# Nanobody variants against a Fis family transcriptional regulator

The nanobody covered a surface built from helices, strands and a short loop on its target, a Fis family transcriptional regulator from an unclassified Pseudoalteromonas. All structures and binding effects described here were computed, and none was measured.

Target sequence: MTKTDKKRDKQLRDLLTEMCDGRCKAITGFCWLTHKIDWKSPQKSLTLTLVFATDDELETFLASETRITLEDELVRALKTIGLSPINKAKQLAYDSEQQCQIHHRGNWAKRLK

Starting nanobody: ELQLVESGGGLVQAGGSLTVSCAASGFTISENVMGWSRQAPGKERELVAAIGTKGSTLYADTVKGRFTISRDNAKNTLYLQMNSLKPEDTAMYYCAAFVRTVTGGLGRYEDYWGQGTQVTVSG

Computed backbone of the complex, before any changes:
Amino acid sequence: MTKTDKKRDKQLRDLLTEMCDGRCKAITGFCWLTHKIDWKSPQKSLTLTLVFATDDELETFLASETRITLEDELVRALKTIGLSPINKAKQLAYDSEQQCQIHHRGNWAKRLK
Amino acid sequence: ELQLVESGGGLVQAGGSLTVSCAASGFTISENVMGWSRQAPGKERELVAAIGTKGSTLYADTVKGRFTISRDNAKNTLYLQMNSLKPEDTAMYYCAAFVRTVTGGLGRYEDYWGQGTQVTVSG
């Protein structure tokens, strides 16, 4: 990674940490958020995964107005560091600890590959 | 091709009842989160009710106790039973599906909406 890439990576991590500690923490069942990015093509390669404890909590969130507000807030935040627009259908995922347990025995490194 | 077609809207007097329906094709409603939203003139669209894959339900506070979401899996049809209707319930009612895509594999969802059915409550 270049010196510039390291600085941008810190900006992204700080932004996502702020989102988690603020907006996401208030969402019933939210556990954590993770991202992947290749700084050679950051806008296309950025993927975000929001993880919920249970399928029921995830399904409640999916149908909620909170999802719409969160997605809008996330897109606005990414714009401030030059990472918007994103293709939400391909770059934003919602998952659960229950699904990871069922399909990957709780191994998130394997599930996120 | 995924399609959602709402029907059953109409004019009803305050205090009355109405059932709206949503026929789904191209996917199985019991395998996806389904919902009803509404939009009144000059207002934002709001969620009314949702039903999860295991049958758990969610209602907006404004309709709780009066509206019931249900599905008939054999007919692949979603319903909203609306009782004790008020003029404030006047809106276009939209069926929604939050369909998990096979592309990408990991927890990705696409939102589908029908064209809506009008419910008008007079009086």
């Amino acid at each position: 990674m270049t010196k510039t890439d390291k600085k941008r990576d810190k900006q992204l991590r700080d932004l996502l940490t702020e989102m988690c500690d603020g907006r996401c923490k208030a969402i019933t069942g939210f556990c954590w958020l993770t991202h992947k990015i290749d700084w050679k093509s950051p806008q296309k390669s950025l993927t975000l995964t929001l993880v919920f404890a249970t399928d029921d909590e995830l399904e409640t969130f999916l149908a909620s107005e909170t999802r719409i507000t969160l997605e809008d807030e996330l897109v606005r935040a990414l714009k401030t560091i030059g990472l918007s627009p994103i293709n939400k259908a391909k770059q934003l995922a919602y998952d659960s600890e229950q699904q990871c347990q069922i399909h990957h025995r709780g191994n998130w490194a394997k599930r996120l590959k | 091709e995924l399609q959602l077609v709402e029907s059953g809207g109409g004019l009803v007097q305050a205090g009355g009842s109405l059932t709206v329906s949503c026929a789904a094709s191209g996917f199985t409603i019991s395998e996806n989160v389904m919902g009803w939203s509404r939009q009144a003139p000059g207002k934002e669209r709001e969620l009314v009710a949702a039903i999860g894959t295991k049958g758990s339900t969610l209602y907006a506070d404004t309709v709780k106790g009066r509206f019931t979401i249900s599905r008939d899996n054999a007919k692949n049809t979603l319903y909203l039973q609306m009782n004790s209707l008020k003029p404030e319930d006047t809106a276009m009612y939209y069926c929604a599906a939050f369909v998990r895509t096979v592309t990408g594999g990991l927890g990705r969802y696409e939102d589908y909406w029908g064209q809506g059915t009008q419910v008008t409550v007079s009086g």

Residues are numbered sequentially along each chain, not by an antibody scheme. Every replacement was made in the binder, on the running best at that point.

## 1. G107M

G107M came out behind the starting design in the prediction. Binder Gly107, in CDR3, had formed a backbone-to-backbone hydrogen bond with target Tyr94. The mutant could not be placed reliably on the target, so its contacts offered no explanation. The starting design was kept.

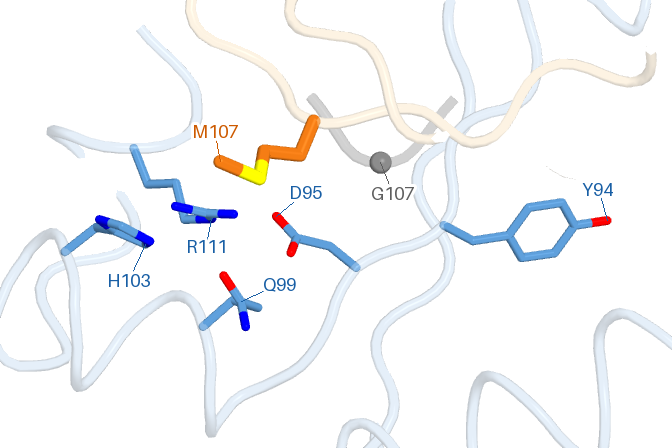
G107M near target Tyr94, Gln99 and Arg111, with the old residue in gray, the new side chain in orange and target residues in blue. Each close-up shows one of several predicted models, with close polar atoms joined by dashes; a bond that most other predictions lack is treated as absent in the text.

## 2. G52L

With G52L, predicted affinity was much higher. In CDR2, Gly52 had only grazed target Glu59, whereas leucine packed against it, probably filling space that glycine left empty. In CDR3, Gly104 gained a backbone hydrogen bond to target Arg111, and Leu106 reached target Leu112. This mutant became the running best.

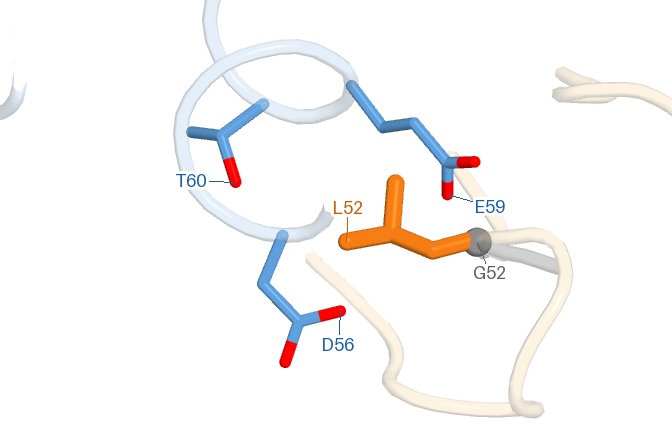
G52L beside target Asp56, Glu59 and Thr60.

## 3. F98K/G107I

F98K/G107I left predicted affinity about unchanged and was not kept. In CDR3, Lys98 gave up phenylalanine's packing on target Ala63 and sat near the like-charged target Arg67, while Ile107 preserved the backbone bond to target Tyr94. Binder Leu106 and Tyr109 gained contacts as framework Leu47 and CDR3 Gly104 lost theirs, so the effects may have cancelled.

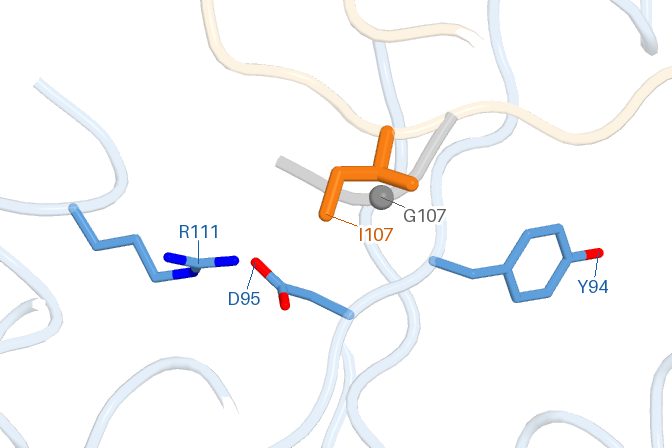
G107I with target Tyr94, Asp95 and Arg111.

## 4. R100W

The modelled interface deteriorated sharply with R100W. In the running best, CDR3 Arg100 formed a salt bridge with target Asp95, despite lying near target Arg111. Tryptophan rested against the aspartate but could not pair with its charge. Binder Gly104 and Gly105 also lost their backbone bonds to target Arg111, and Leu106 left target Leu112, suggesting that Arg100 helped position the loop.

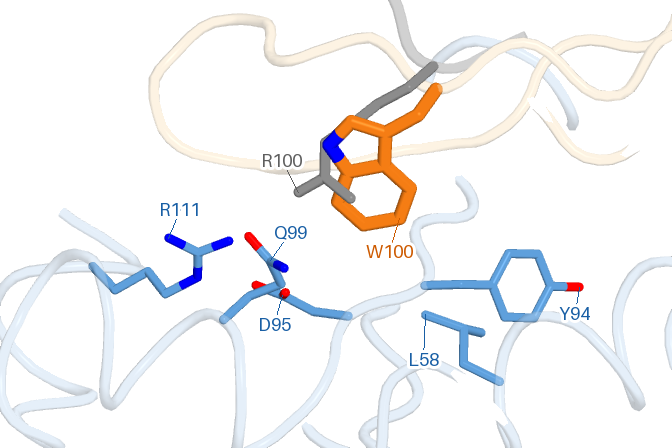
R100W with target Tyr94, Asp95, Gln99 and Arg111.

## 5. R108G

R108G was expected to be a far weaker binder than the running best. CDR3 Arg108 had lain against target Lys90 and Ala93 and hydrogen-bonded to the Lys90 backbone. Glycine hardly reached this patch, and the bonds from binder Gly104 and Gly105 to target Arg111 disappeared too. The site appeared to need a side chain to cover it.

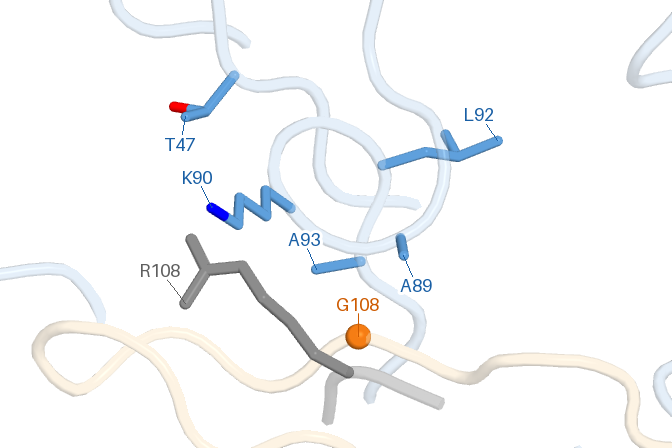
R108G with target Ala89, Lys90, Leu92 and Ala93.

## 6. G104H/R108V

Predicted affinity was lower for G104H/R108V. His104 found no stable partner, whereas glycine had bonded to target Arg111. Val108 packed against target Ala89, Lys90 and Ala93 but lacked arginine's hydrogen bond. Binder Leu47 and Gly105 also lost backbone bonds, and either CDR3 replacement could have been responsible.

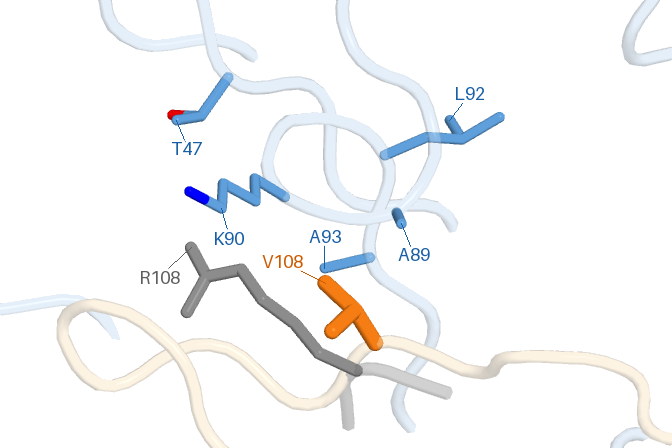
R108V with target Ala89, Lys90 and Ala93.

## 7. R100Y/R108Y

R100Y/R108Y fell far behind in the prediction. Tyr108 covered target residues Ala89 through Ala93 and kept a hydrogen bond to the Lys90 backbone. Tyr100, however, made no lasting contact in place of the salt bridge to target Asp95, and backbone bonds to target Glu65 and Arg111 were lost. These changes pointed to position 100 as the likelier cause.

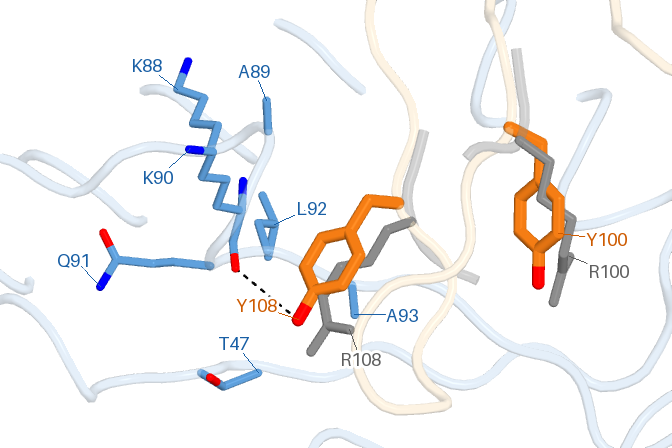
R108Y and R100Y, with target Thr47 and Lys88 through Ala93.

## 8. L52K/D111W

For L52K/D111W, the modelled interface deteriorated greatly. Lys52 still packed against target Glu59, adding a salt bridge to target Asp56 and a hydrogen bond to target Thr60. In CDR3, though, Trp111 only brushed target Arg67, with which aspartate had formed a salt bridge, and the binder shifted on the target. Losing that charge pair may have outweighed the new CDR2 contacts, although the two replacements were not separated.

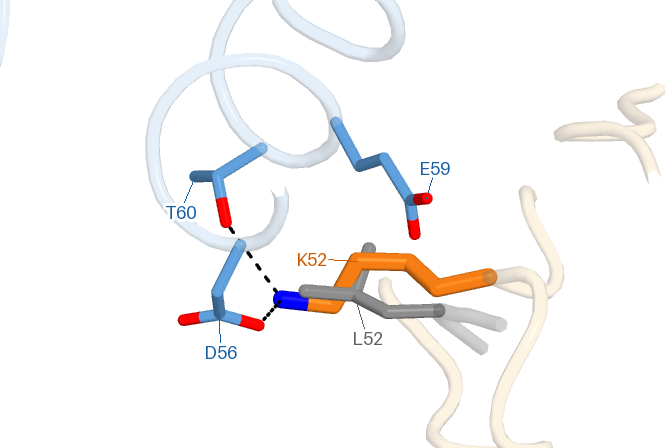
L52K with target Asp56, Glu59 and Thr60.

## 9. L58Y/L106W

L58Y/L106W had a much lower predicted affinity. CDR2 Tyr58 retained leucine's packing on target Thr60 and added a hydrogen bond to it. CDR3 Trp106 stayed on target Ala93 and Leu112 but exchanged Asp95 for Arg111. Binder Gly104 and Gly107 lost their backbone bonds to the target, so the bulky indole may have displaced the loop.

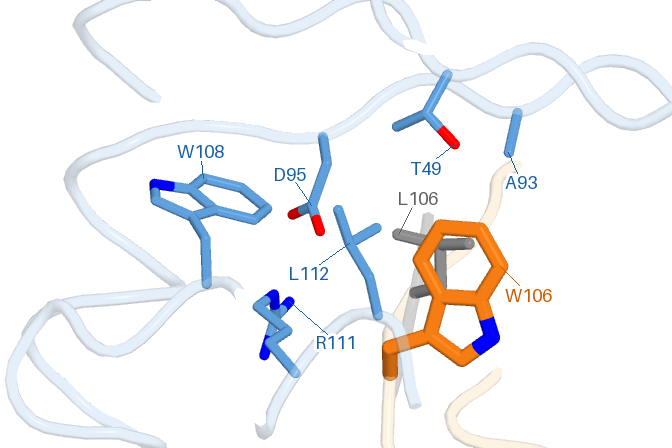
L106W with target Ala93, Asp95, Arg111 and Leu112.

## 10. R100Y/G104D

The prediction put R100Y/G104D far behind the running best. Tyr100 hydrogen-bonded to target Arg111 but gave up the salt bridge to target Asp95. Asp104 lost glycine's backbone bond to target Arg111 and merely skimmed target Lys113. Binder Gly105, Leu106 and Gly107 each lost a contact as well, consistent with a loosened CDR3.

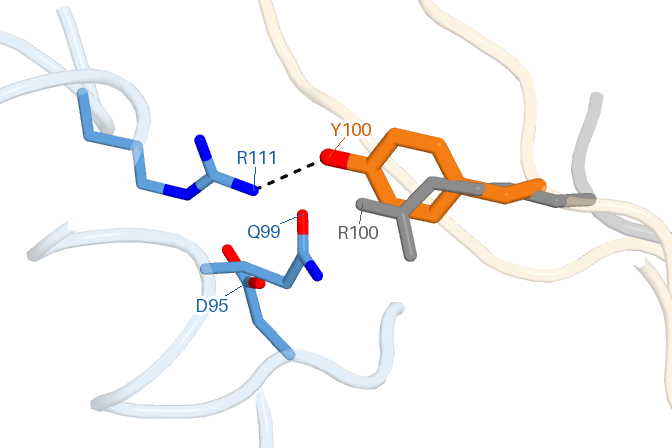
R100Y with target Asp95, Gln99 and Arg111.

## 11. R100Y

R100Y alone was expected to be a much weaker binder. Tyrosine scarcely met target Tyr94, the salt bridge to target Asp95 was gone, and binder Gly104, Gly105 and Gly107 all lost backbone bonds. This replacement was therefore enough to account for the poor predictions for mutants 7 and 10, although that did not show their other replacements to be harmless.

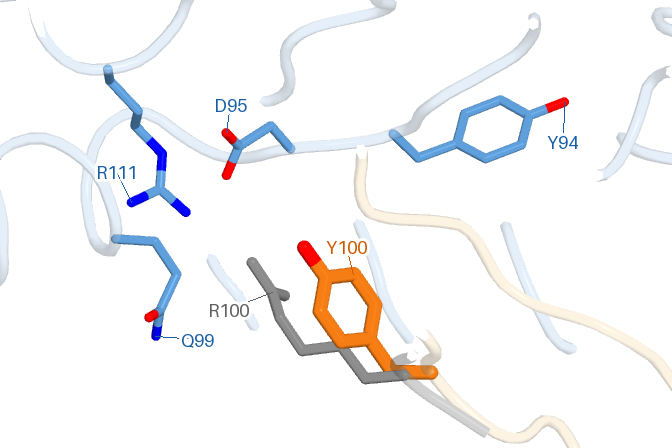
R100Y with target Tyr94, Asp95, Gln99 and Arg111.

## 12. L58F/G104D

The modelled interface deteriorated with L58F/G104D. Phe58 packed against target Thr60 as leucine had, while Asp104 lost the backbone bond to target Arg111 and made no persistent contact. Extra packing by binder Leu52 and Phe98 did not compensate. Glycine's flexibility may suit position 104, though that position was never varied alone.

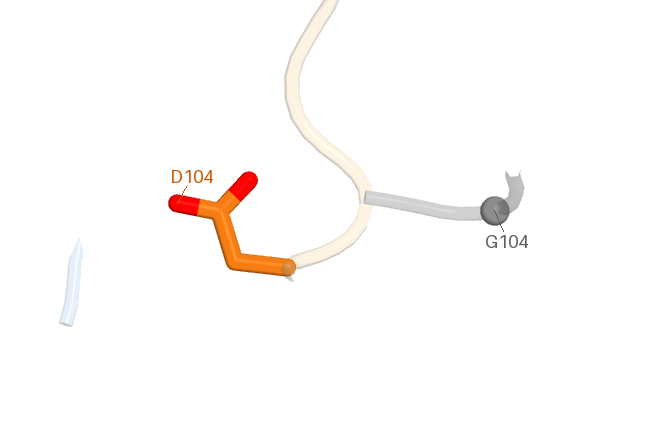
G104D, with the old binder laid onto the new pose and no target residue near enough to draw.

## 13. K54S/R108F

K54S/R108F came out ahead in the prediction. CDR2 Ser54 hydrogen-bonded to target Asp56, which lysine had hardly touched, and binder Leu52 and Ser56 also engaged that aspartate. Phe108 lost arginine's hydrogen bond but spread across target Ala89 through Ala93, a stretch that plausibly suits a flat ring. Together these gains apparently outweighed the loss of backbone bonds to target Glu65 and Arg111. Both replacements joined G52L in the running best.

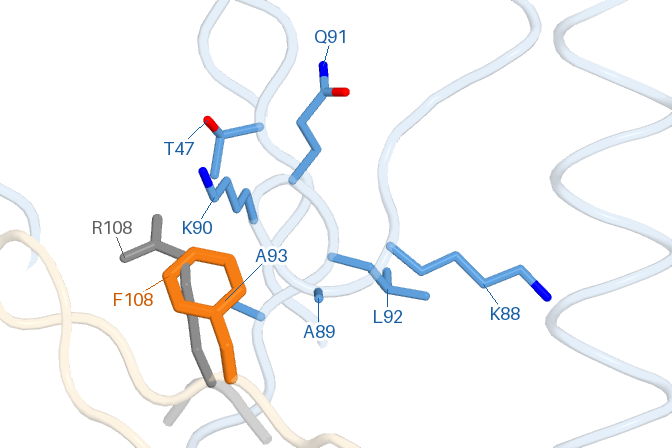
R108F with target Thr47 and Lys88 through Ala93.

## 14. S54Y/Y109D

Predicted affinity dropped steeply with S54Y/Y109D. Binder Ser54 had bonded to target Asp56, and CDR3 Tyr109 had packed against target Leu62 and Tyr94. No dependable model of the mutant complex emerged. Crowding at position 54 and a charge placed against hydrophobic residues at 109 were both possible causes.

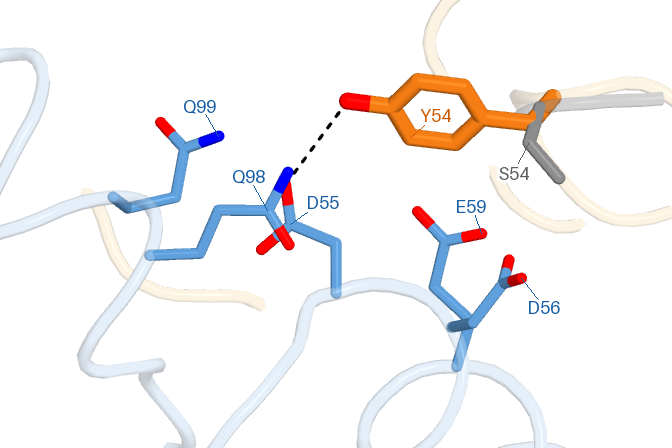
S54Y with target Asp55, Asp56 and Glu59.

## 15. S56K

S56K finished about level with the running best in the prediction and was not retained. CDR2 Ser56 had hydrogen-bonded to target Asp56, whereas lysine made only glancing contact despite its complementary charge. That hydrogen bond therefore seemed dispensable.

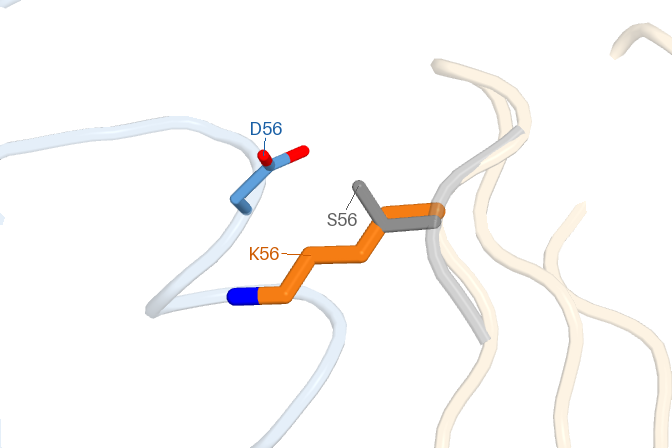
Binder replacement S56K beside target Asp56.

## 16. L52N/E110Y

L52N/E110Y was expected to bind far more weakly. Binder Leu52 had packed against target Asp56 and Glu59, while CDR3 Glu110 lay at the fringe of target Ala89. Loss of the leucine was a reasonable suspect given mutant 2, but the placement of this mutant was too uncertain to confirm it.

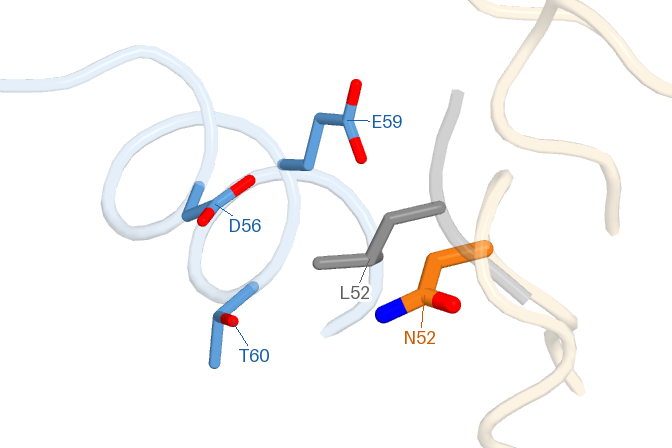
L52N with target Asp56, Glu59 and Thr60.

## 17. L52H/F108I

L52H/F108I gave a lower predicted affinity. His52 kept the packing against target Asp56 and Glu59 and added a hydrogen bond to target Thr60, while binder Leu47 regained its bond to target Glu65. Ile108 covered less than phenylalanine, missing target Gln91 and Leu92. That smaller footprint was the visible loss, although histidine may also have contributed.

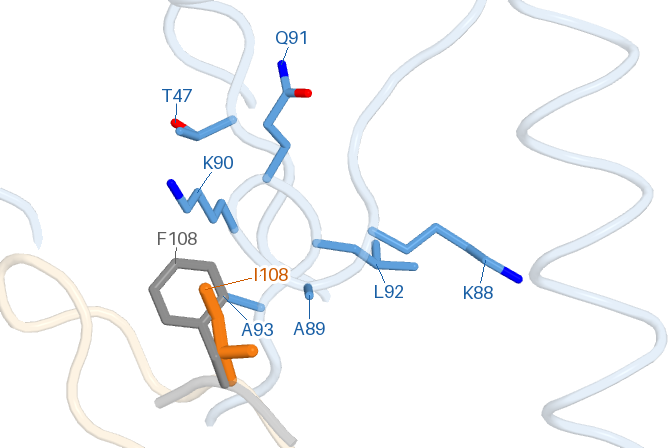
F108I with target Thr47 and Lys88 through Ala93.

## 18. A50F

The modelled interface neither improved nor deteriorated appreciably with A50F. CDR2 Phe50 packed against target Ala63, which alanine had scarcely reached, but framework Leu47 moved from that residue to target Ser64 and Glu65. Although binder Phe98 also gained target Leu62, packing seemed mostly to be redistributed. Ala50 was kept.

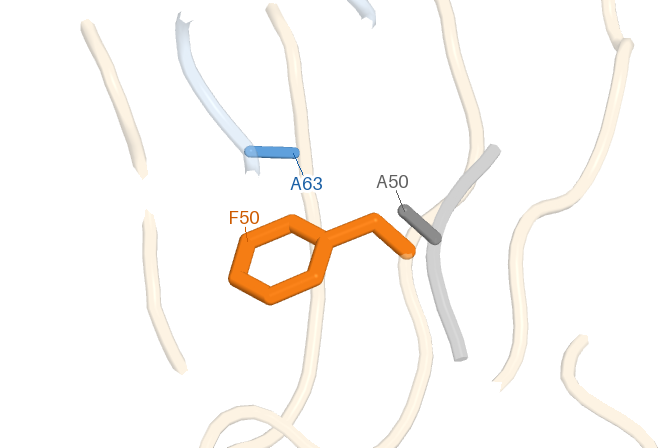
A50F beside target Ala63.

## 19. F98I/G107Y

F98I/G107Y was expected to be a stronger binder and became the running best. Ile98 kept phenylalanine's contact with target Ala63 and added target Leu62. Tyr107 preserved the backbone bond to target Tyr94, packed against target Gln99, and hydrogen-bonded to both Gln99 and target Arg111. Binder Tyr109 gained a backbone bond to target Arg67, and binder Arg100 no longer lay close to target Arg111. Both hydrophobic fit and tyrosine's polar reach may have helped, since neither replacement was tested alone.

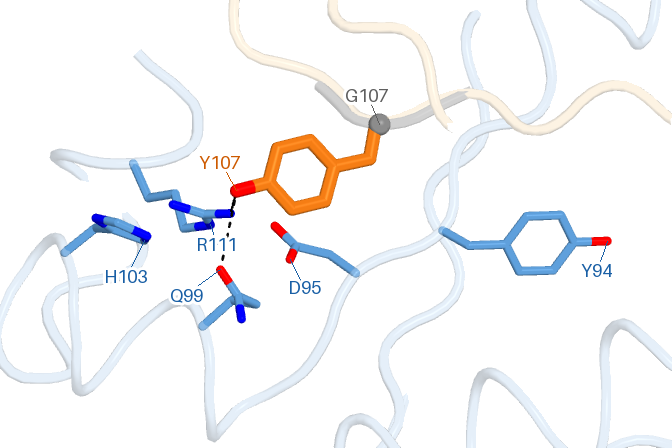
G107Y with target Tyr94, Gln99, His103 and Arg111.

## The final design and what the predictions favor

The best design overall was mutant 19, which carried G52L/K54S/F98I/G107Y/R108F. Its interface was modelled with confidence, and it came out far ahead of the starting nanobody in the prediction.

Final sequence: ELQLVESGGGLVQAGGSLTVSCAASGFTISENVMGWSRQAPGKERELVAAILTSGSTLYADTVKGRFTISRDNAKNTLYLQMNSLKPEDTAMYYCAAIVRTVTGGLYFYEDYWGQGTQVTVSG

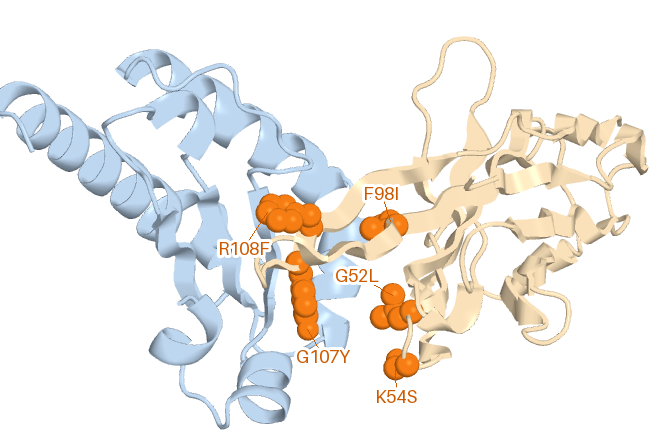
The whole final complex, with the target in pale blue, the binder in pale orange and side chains that differ from the start as orange spheres.

Against the target helix bearing Asp56 and Glu59, the predictions favor leucine at binder position 52, the only replacement that helped when tested alone. Small hydrogen-bonding residues, Thr53 and Ser54, sit beside it, while binder Val33 and Leu58 add packing. Further along, hydrophobic Ile98 and Tyr109 of the binder cover target Leu62, and binder Asp111 pairs with target Arg67.

Along target Ala89 through Tyr94, the favored CDR3 has a broad aromatic ring at 108 and keeps the backbone bond from 107, where tyrosine also reaches target Gln99 and Arg111. Binder Arg100 is best retained: although it was not among the main final contacts, both aromatic replacements were predicted to be very costly.

The predictions also argue against glycine at binder position 108 and, at least in the starting background, methionine at 107. Double mutants suggest, less firmly, avoiding polar residues at 52, side chains at 104, tryptophan at 106 or 111, small branched residues at 108 and aspartate at 109. Binder positions 50 and 56 tolerated the larger side chains tried but gained nothing from them.